The target is a cytoplasmic protein from Desulfovibrionales, or possibly one domain of it.

Target sequence: MSKTALFAFNGEPMCFMHVLLNAWDLHERGETVRVVVEGKATALLPELVNETHFMHALYAKVVDAGLLAGACRACSGKMGVLGAVRANNIPLLDEMQGHPAVGMYQDAGYRVLMM

Starting binder sequence: SLREDLEFFKMLAKKTREELRKMSREELIDLIDELYKINGFPGVGRPIVKDFEKEKLVNELKIQGKANSKKYKKLIAAQ

All structures and binding effects described here were computed, and none was measured.

## Mutant 1: position 36

Isoleucine in place of the binder's Tyr36 was predicted to be strongly deleterious relative to the starting design. The tyrosine, in helix 3, had packed against the target's Met17 and Phe54 and hydrogen-bonded to the Phe54 backbone. The mutant could not be placed reliably on the target, probably because isoleucine has neither the ring nor the hydroxyl. The starting design remained the running best.

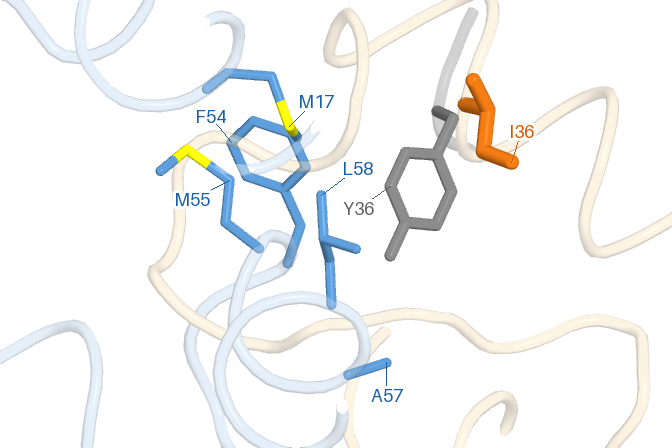
Isoleucine in place of Tyr36, overlaid on the earlier pose near target Met17 and Phe54, with the old side chain gray, the new one orange and target residues blue. Each close-up shows one of several predicted models, with close polar atoms joined by dashes; the text goes by what most predictions agree on, which may be fewer bonds.

## Mutant 2: positions 41 and 47

Histidine in place of Phe41, with valine in place of Pro47, was predicted to destabilize the complex. In its loop, His41 kept the phenylalanine's contacts with target Met14, Met17 and Phe54, while Val47 in helix 4 only grazed target Lys61, as proline had. However, binder Tyr36 lost its packing on Met17, and binder Gln64 its packing on Phe54. A polar ring may suit this hydrophobic patch less well, though either mutation could have been responsible. Neither was kept.

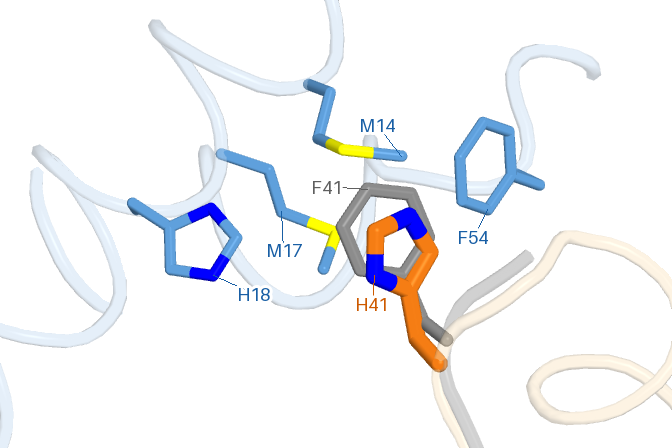
Histidine in place of Phe41, beside target Met14, Met17, His18 and Phe54.

## Mutant 3: positions 20, 39, 53 and 58

This mutant carried tyrosine in place of Leu20, methionine in place of Asn39, threonine in place of Glu53 and isoleucine in place of Val58. It was predicted to be deleterious and was dropped. Of these binder positions only 39 touched the target steadily, packing on Phe54 before and after. Binder Lys50 gained a salt bridge to target Glu28, but Tyr36 lost both its packing and its hydrogen bond to Phe54, and Gln64 lost its bond to the target's Thr52 backbone. Those losses may have outweighed the gain.

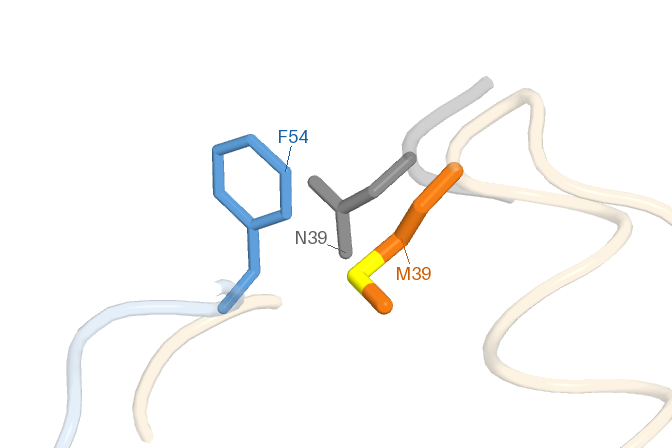
Methionine in place of Asn39, next to target Phe54.

## Mutant 4: positions 36, 47, 52 and 60

Phenylalanine in place of Tyr36, lysine in place of Pro47, asparagine in place of Phe52 and arginine in place of Glu60 were together predicted to destabilize the complex severely. No dependable binding mode emerged, and all were discarded. The binder had given up the Tyr36 hydroxyl and the Phe52 ring that lay on target Ala57, while adding positive charge near target Lys61. Any of these could have contributed.

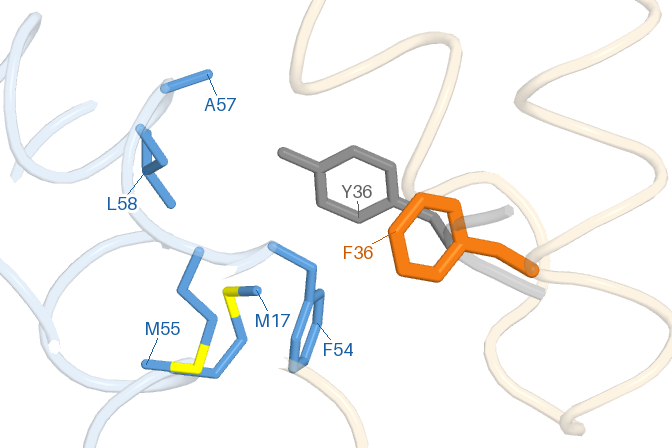
Phenylalanine in place of Tyr36, overlaid on the earlier pose near target Met17 and Phe54.

## Mutant 5: positions 51 and 60

With serine in place of Asp51 and glutamine in place of Glu60, the binder was predicted to form a less stable complex. Asp51, in a binder loop, had made a salt bridge with target Lys61, which serine only brushed. Position 60 stayed in marginal contact with target Ala57. The lost charge pair was the likelier cause, although it was not tested alone. The running best was unchanged.

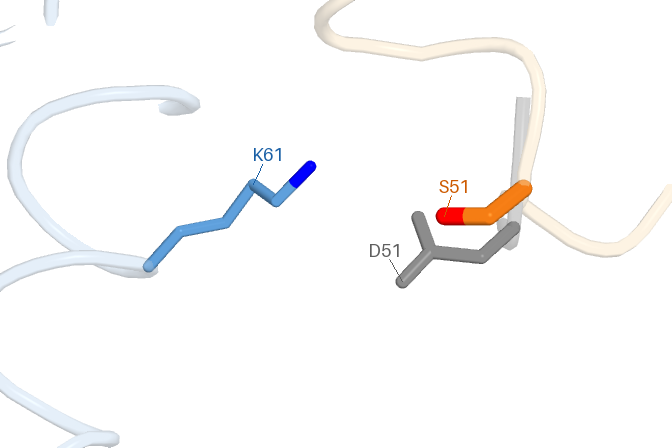
Serine in place of Asp51, near target Lys61.

## Mutant 6: positions 44 and 48

Isoleucine in place of Val44, combined with tyrosine in place of Ile48, was predicted to be highly deleterious. Both sites lie in binder helix 4. Val44 had packed on target Leu21, and Ile48 on target Ala57 and Leu58, with its backbone hydrogen-bonded to Lys61. The mutant's placement was uncertain, perhaps because the larger side chains crowded a close fit. Both mutations were set aside.

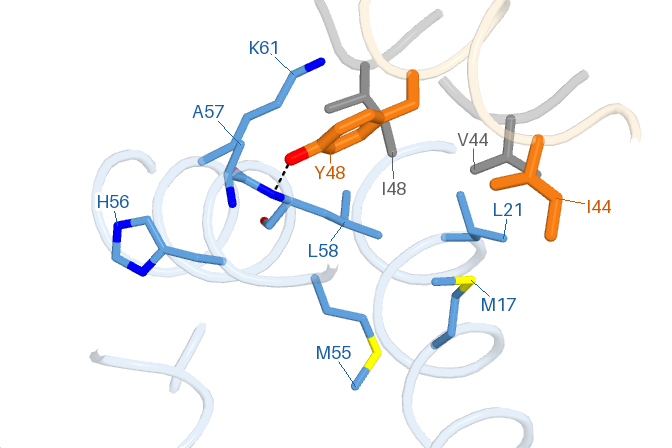
Tyrosine in place of Ile48 and isoleucine in place of Val44, near target Leu21, Ala57, Leu58 and Lys61.

## Mutant 7: position 47

Leucine in place of Pro47 was predicted to be beneficial, and this mutant became the running best. Direct contact did not explain the gain, since proline had hardly reached target Lys61 and leucine touched nothing steadily. Elsewhere, the salt bridge from binder Lys50 to target Glu28 formed, while Tyr36 lost its packing on Met17. Leucine favors helices more than proline does and may have helped helix 4 settle into position.

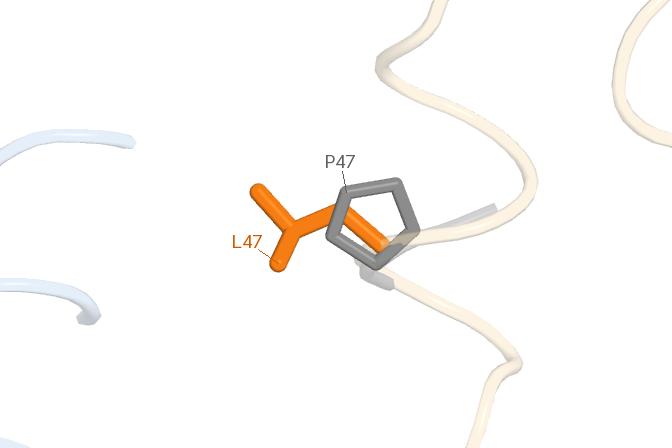
Leucine in place of Pro47, with no target residue near enough to be drawn.

## Mutant 8: positions 44 and 47

Alanine in place of Val44 and phenylalanine in place of Leu47 were predicted to stabilize the complex, and both were carried forward. Phe47 reached target Leu21, Trp24 and Asp25, giving this position a real part in the interface. Ala44 only skimmed Met17 and Leu21, but binder Ile48 now packed on Leu21, and Tyr36 regained Met17. The smaller alanine may have made room for the ring to cover this helical surface, though the mutations were not tested separately.

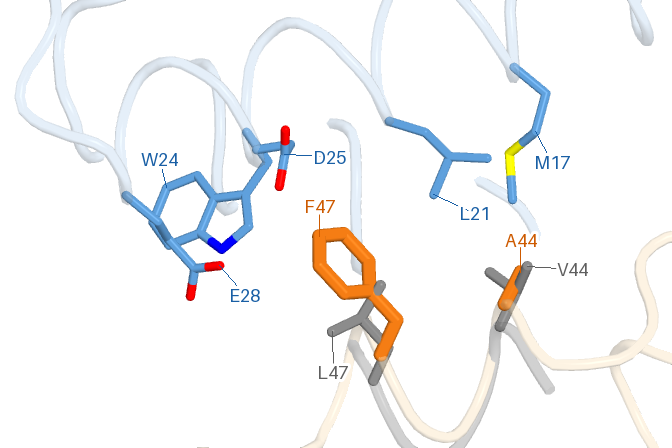
Phenylalanine in place of Leu47 and alanine in place of Val44, by target Met17, Leu21, Trp24 and Asp25.

## Mutant 9: positions 36, 41, 44 and 64

Phenylalanine in place of Tyr36, leucine in place of Phe41, aspartate in place of Ala44 and glycine in place of Gln64 were jointly predicted to be strongly deleterious. The complex could not be modelled with confidence, and none was retained. Gone were the Tyr36 hydroxyl, the Phe41 ring and the Gln64 side chain, which had bonded to the backbone of target Glu51 and His53. Aspartate also put a charge beside the target's hydrophobic Met17 and Leu21. No single cause could be identified.

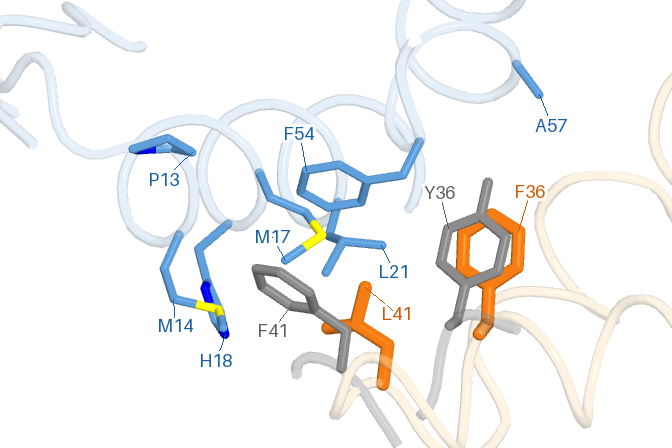
Leucine in place of Phe41 and phenylalanine in place of Tyr36, near target Met14, Met17 and Phe54.

## Mutant 10: positions 52 and 67

A large destabilization was predicted for arginine in place of Phe52 together with isoleucine in place of Ala67. The binder's Phe52 had rested on target Ala57, and its Ala67, in helix 5, on target Thr52. The mutant had no reliable pose and was dropped. Arginine may have been repelled by the nearby target Lys61, or isoleucine may have been too bulky against Thr52.

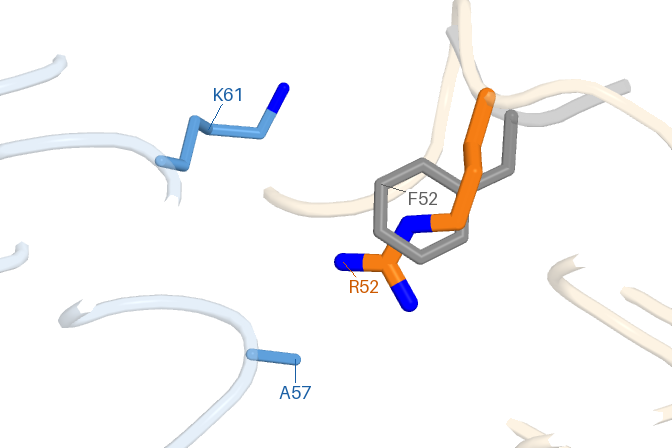
Arginine in place of Phe52, near target Ala57 and Lys61.

## Mutant 11: position 41

Tryptophan in place of Phe41 was predicted to be deleterious. The larger ring kept target Met14, Met17 and Phe54 and extended to His18 and Leu21, but binder Ile48 lost its own contact with Leu21. Tryptophan may have taken space from its neighbors, so that touching more of the target did not mean fitting it better. Phe41 stayed.

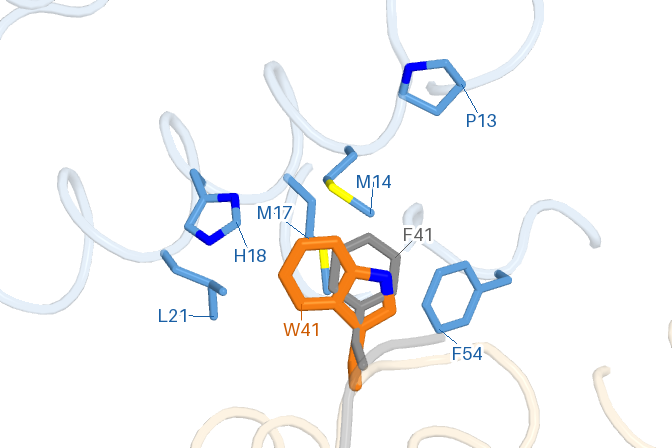
Tryptophan in place of Phe41, among target Met14, Met17, His18, Leu21 and Phe54.

## Mutant 12: position 39

Leucine in place of Asn39 was predicted to be neutral and was not adopted. It packed on target Phe54 from helix 3, as asparagine had, while binder Tyr36 and Gln64 stopped packing on that ring. Any benefit of a more hydrophobic side chain may have been offset by those losses.

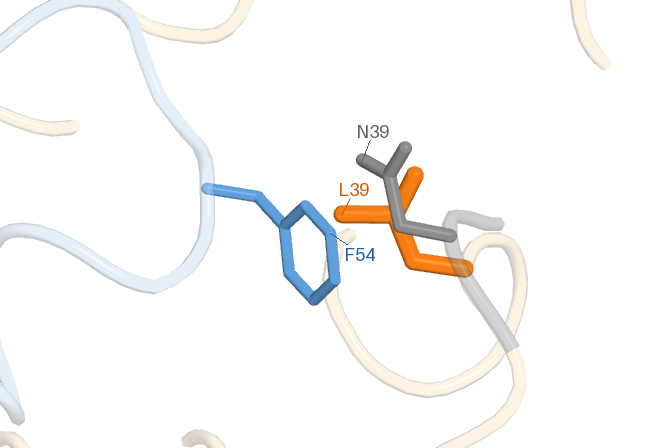
Leucine in place of Asn39, beside target Phe54.

## Mutant 13: positions 12, 39, 60 and 68

Valine in place of Leu12, leucine in place of Asn39, phenylalanine in place of Glu60 and glutamine in place of Asn68 were together predicted to stabilize the complex. All four entered the running best. Phe60, in helix 5, packed on target Ala57, which glutamate had only grazed. Leu39 stayed on target Phe54, Gln68 lightly touched target Thr52 and Phe54, and Val12 made no steady contact. Binder Phe41 gained target His18, while Ile48 lost Leu21 and Gln64 lost Phe54.

Since Leu39 alone had been neutral, hydrophobic cover for Ala57 was a plausible source of the gain, but Phe60 was not tested by itself.

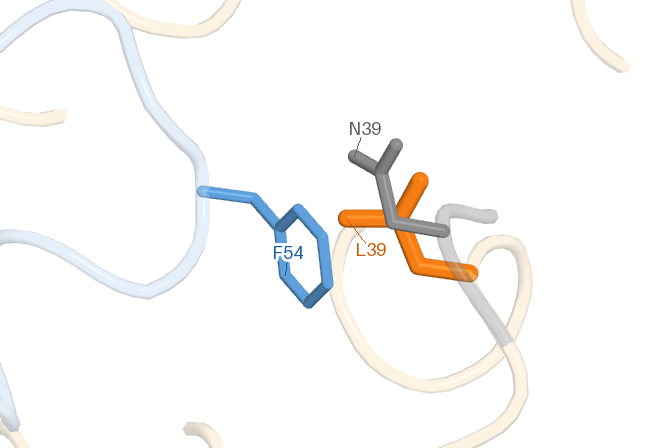
Leucine in place of Asn39 in the combined mutant, next to target Phe54.

## Mutant 14: positions 41, 52, 60 and 64

The combination of isoleucine in place of Phe41, proline in place of Phe52, leucine in place of Phe60 and tyrosine in place of Gln64 was predicted to be severely deleterious. It gave no trustworthy complex and was not kept. It removed the binder's rings from the target's Met14 and Met17 patch and from Ala57, along with the glutamine that bonded to the backbone of target Glu51, Thr52 and His53. Binder Phe52 had by then been only loosely in contact, so the other losses may have mattered more.

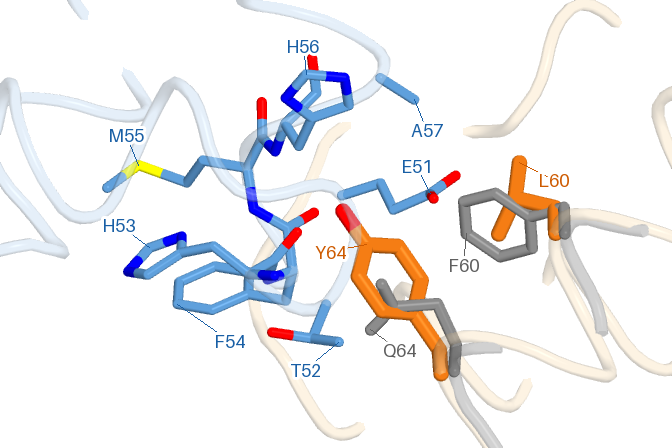
Tyrosine in place of Gln64 and leucine in place of Phe60, overlaid on the earlier pose near target Glu51, Thr52, His53 and Ala57.

## Mutant 15: position 63

Arginine in place of Ile63 was predicted to destabilize the complex. From helix 5, isoleucine had packed on target Glu51 and Thr52. Arginine kept Glu51 and formed a salt bridge with it, but lost Thr52. Binder Ala67 also left Thr52, Gln64 lost its bond to the Glu51 backbone, and Phe41 lost His18. The charge pair apparently did not make up for a poorer fit against this target loop, and Ile63 was retained.

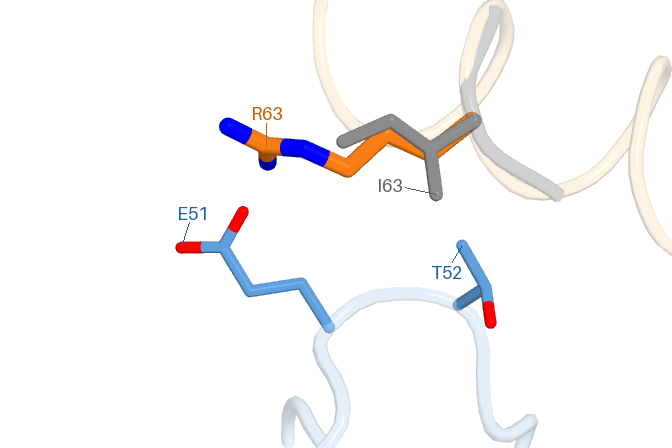
Arginine in place of Ile63, beside target Glu51 and Thr52.

## Mutant 16: positions 41 and 68

Arginine in place of Phe41, with methionine in place of Gln68, was predicted to be strongly deleterious. Its position on the target was left unresolved, and neither mutation was kept. Gln68 had been peripheral, whereas Phe41 had packed on target Met14, Met17, His18 and Phe54. A charge in that largely hydrophobic patch was the more probable cause.

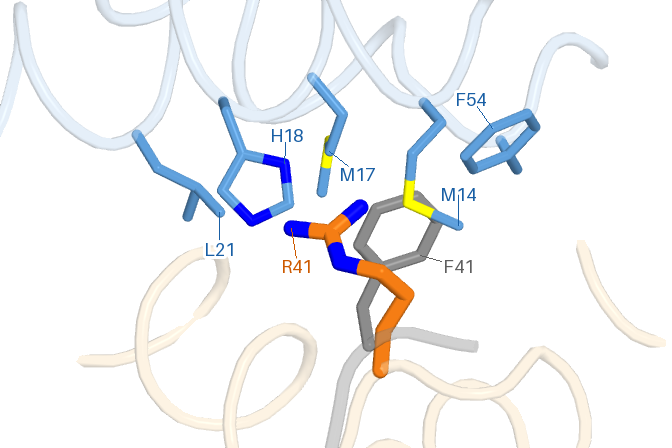
Arginine in place of Phe41, overlaid on the earlier pose near target Met14, Met17, His18 and Phe54.

## The resulting design

Mutant 13 was the best overall, with a confidently modelled interface, and was predicted to be far more favorable than the start. It carried Val12, Leu39, Ala44, Phe47, Phe60 and Gln68.

Final binder sequence: SLREDLEFFKMVAKKTREELRKMSREELIDLIDELYKILGFPGAGRFIVKDFEKEKLVNFLKIQGKAQSKKYKKLIAAQ

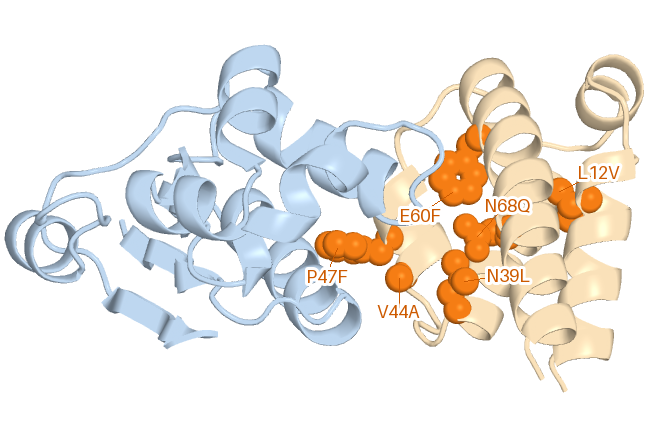
The final complex, with the target pale blue, the binder pale orange and the side chains that differ from the start shown as orange spheres.

## What the predictions favored

The predictions favored aromatic cover for the target's hydrophobic surface. On the binder, that meant Tyr36 against Met17 and Phe54, with its hydrogen bond to the Phe54 backbone, and Phe41 against Met14, Met17, His18 and Phe54. Every mutant that replaced either fared worse. Phe47 covered target Leu21, Trp24 and Asp25, paired with a small residue at 44, while Ile48 and Phe60 covered Ala57, with Ile48 also reaching Leu58. Binder position 39 accepted asparagine or leucine.

The target loop from Glu51 to His53 was best served by the binder's Gln64 bonding to its backbone, flanked by Ile63 and a small Ala67. The retained salt bridges joined binder Asp51 to target Lys61 and binder Lys50 to target Glu28.

The clearest things to avoid, each tested alone, were isoleucine at 36, tryptophan at 41, arginine at 63 and a return to proline at 47. Charge at 41, 44 or 52, extra bulk at 44, 48 or 67, and the loss of Asp51 or Gln64 also looked unfavorable, but only in combined mutants. New contacts were not predicted to help when established packing and backbone hydrogen bonds around the target's Thr52 and Phe54 were lost together.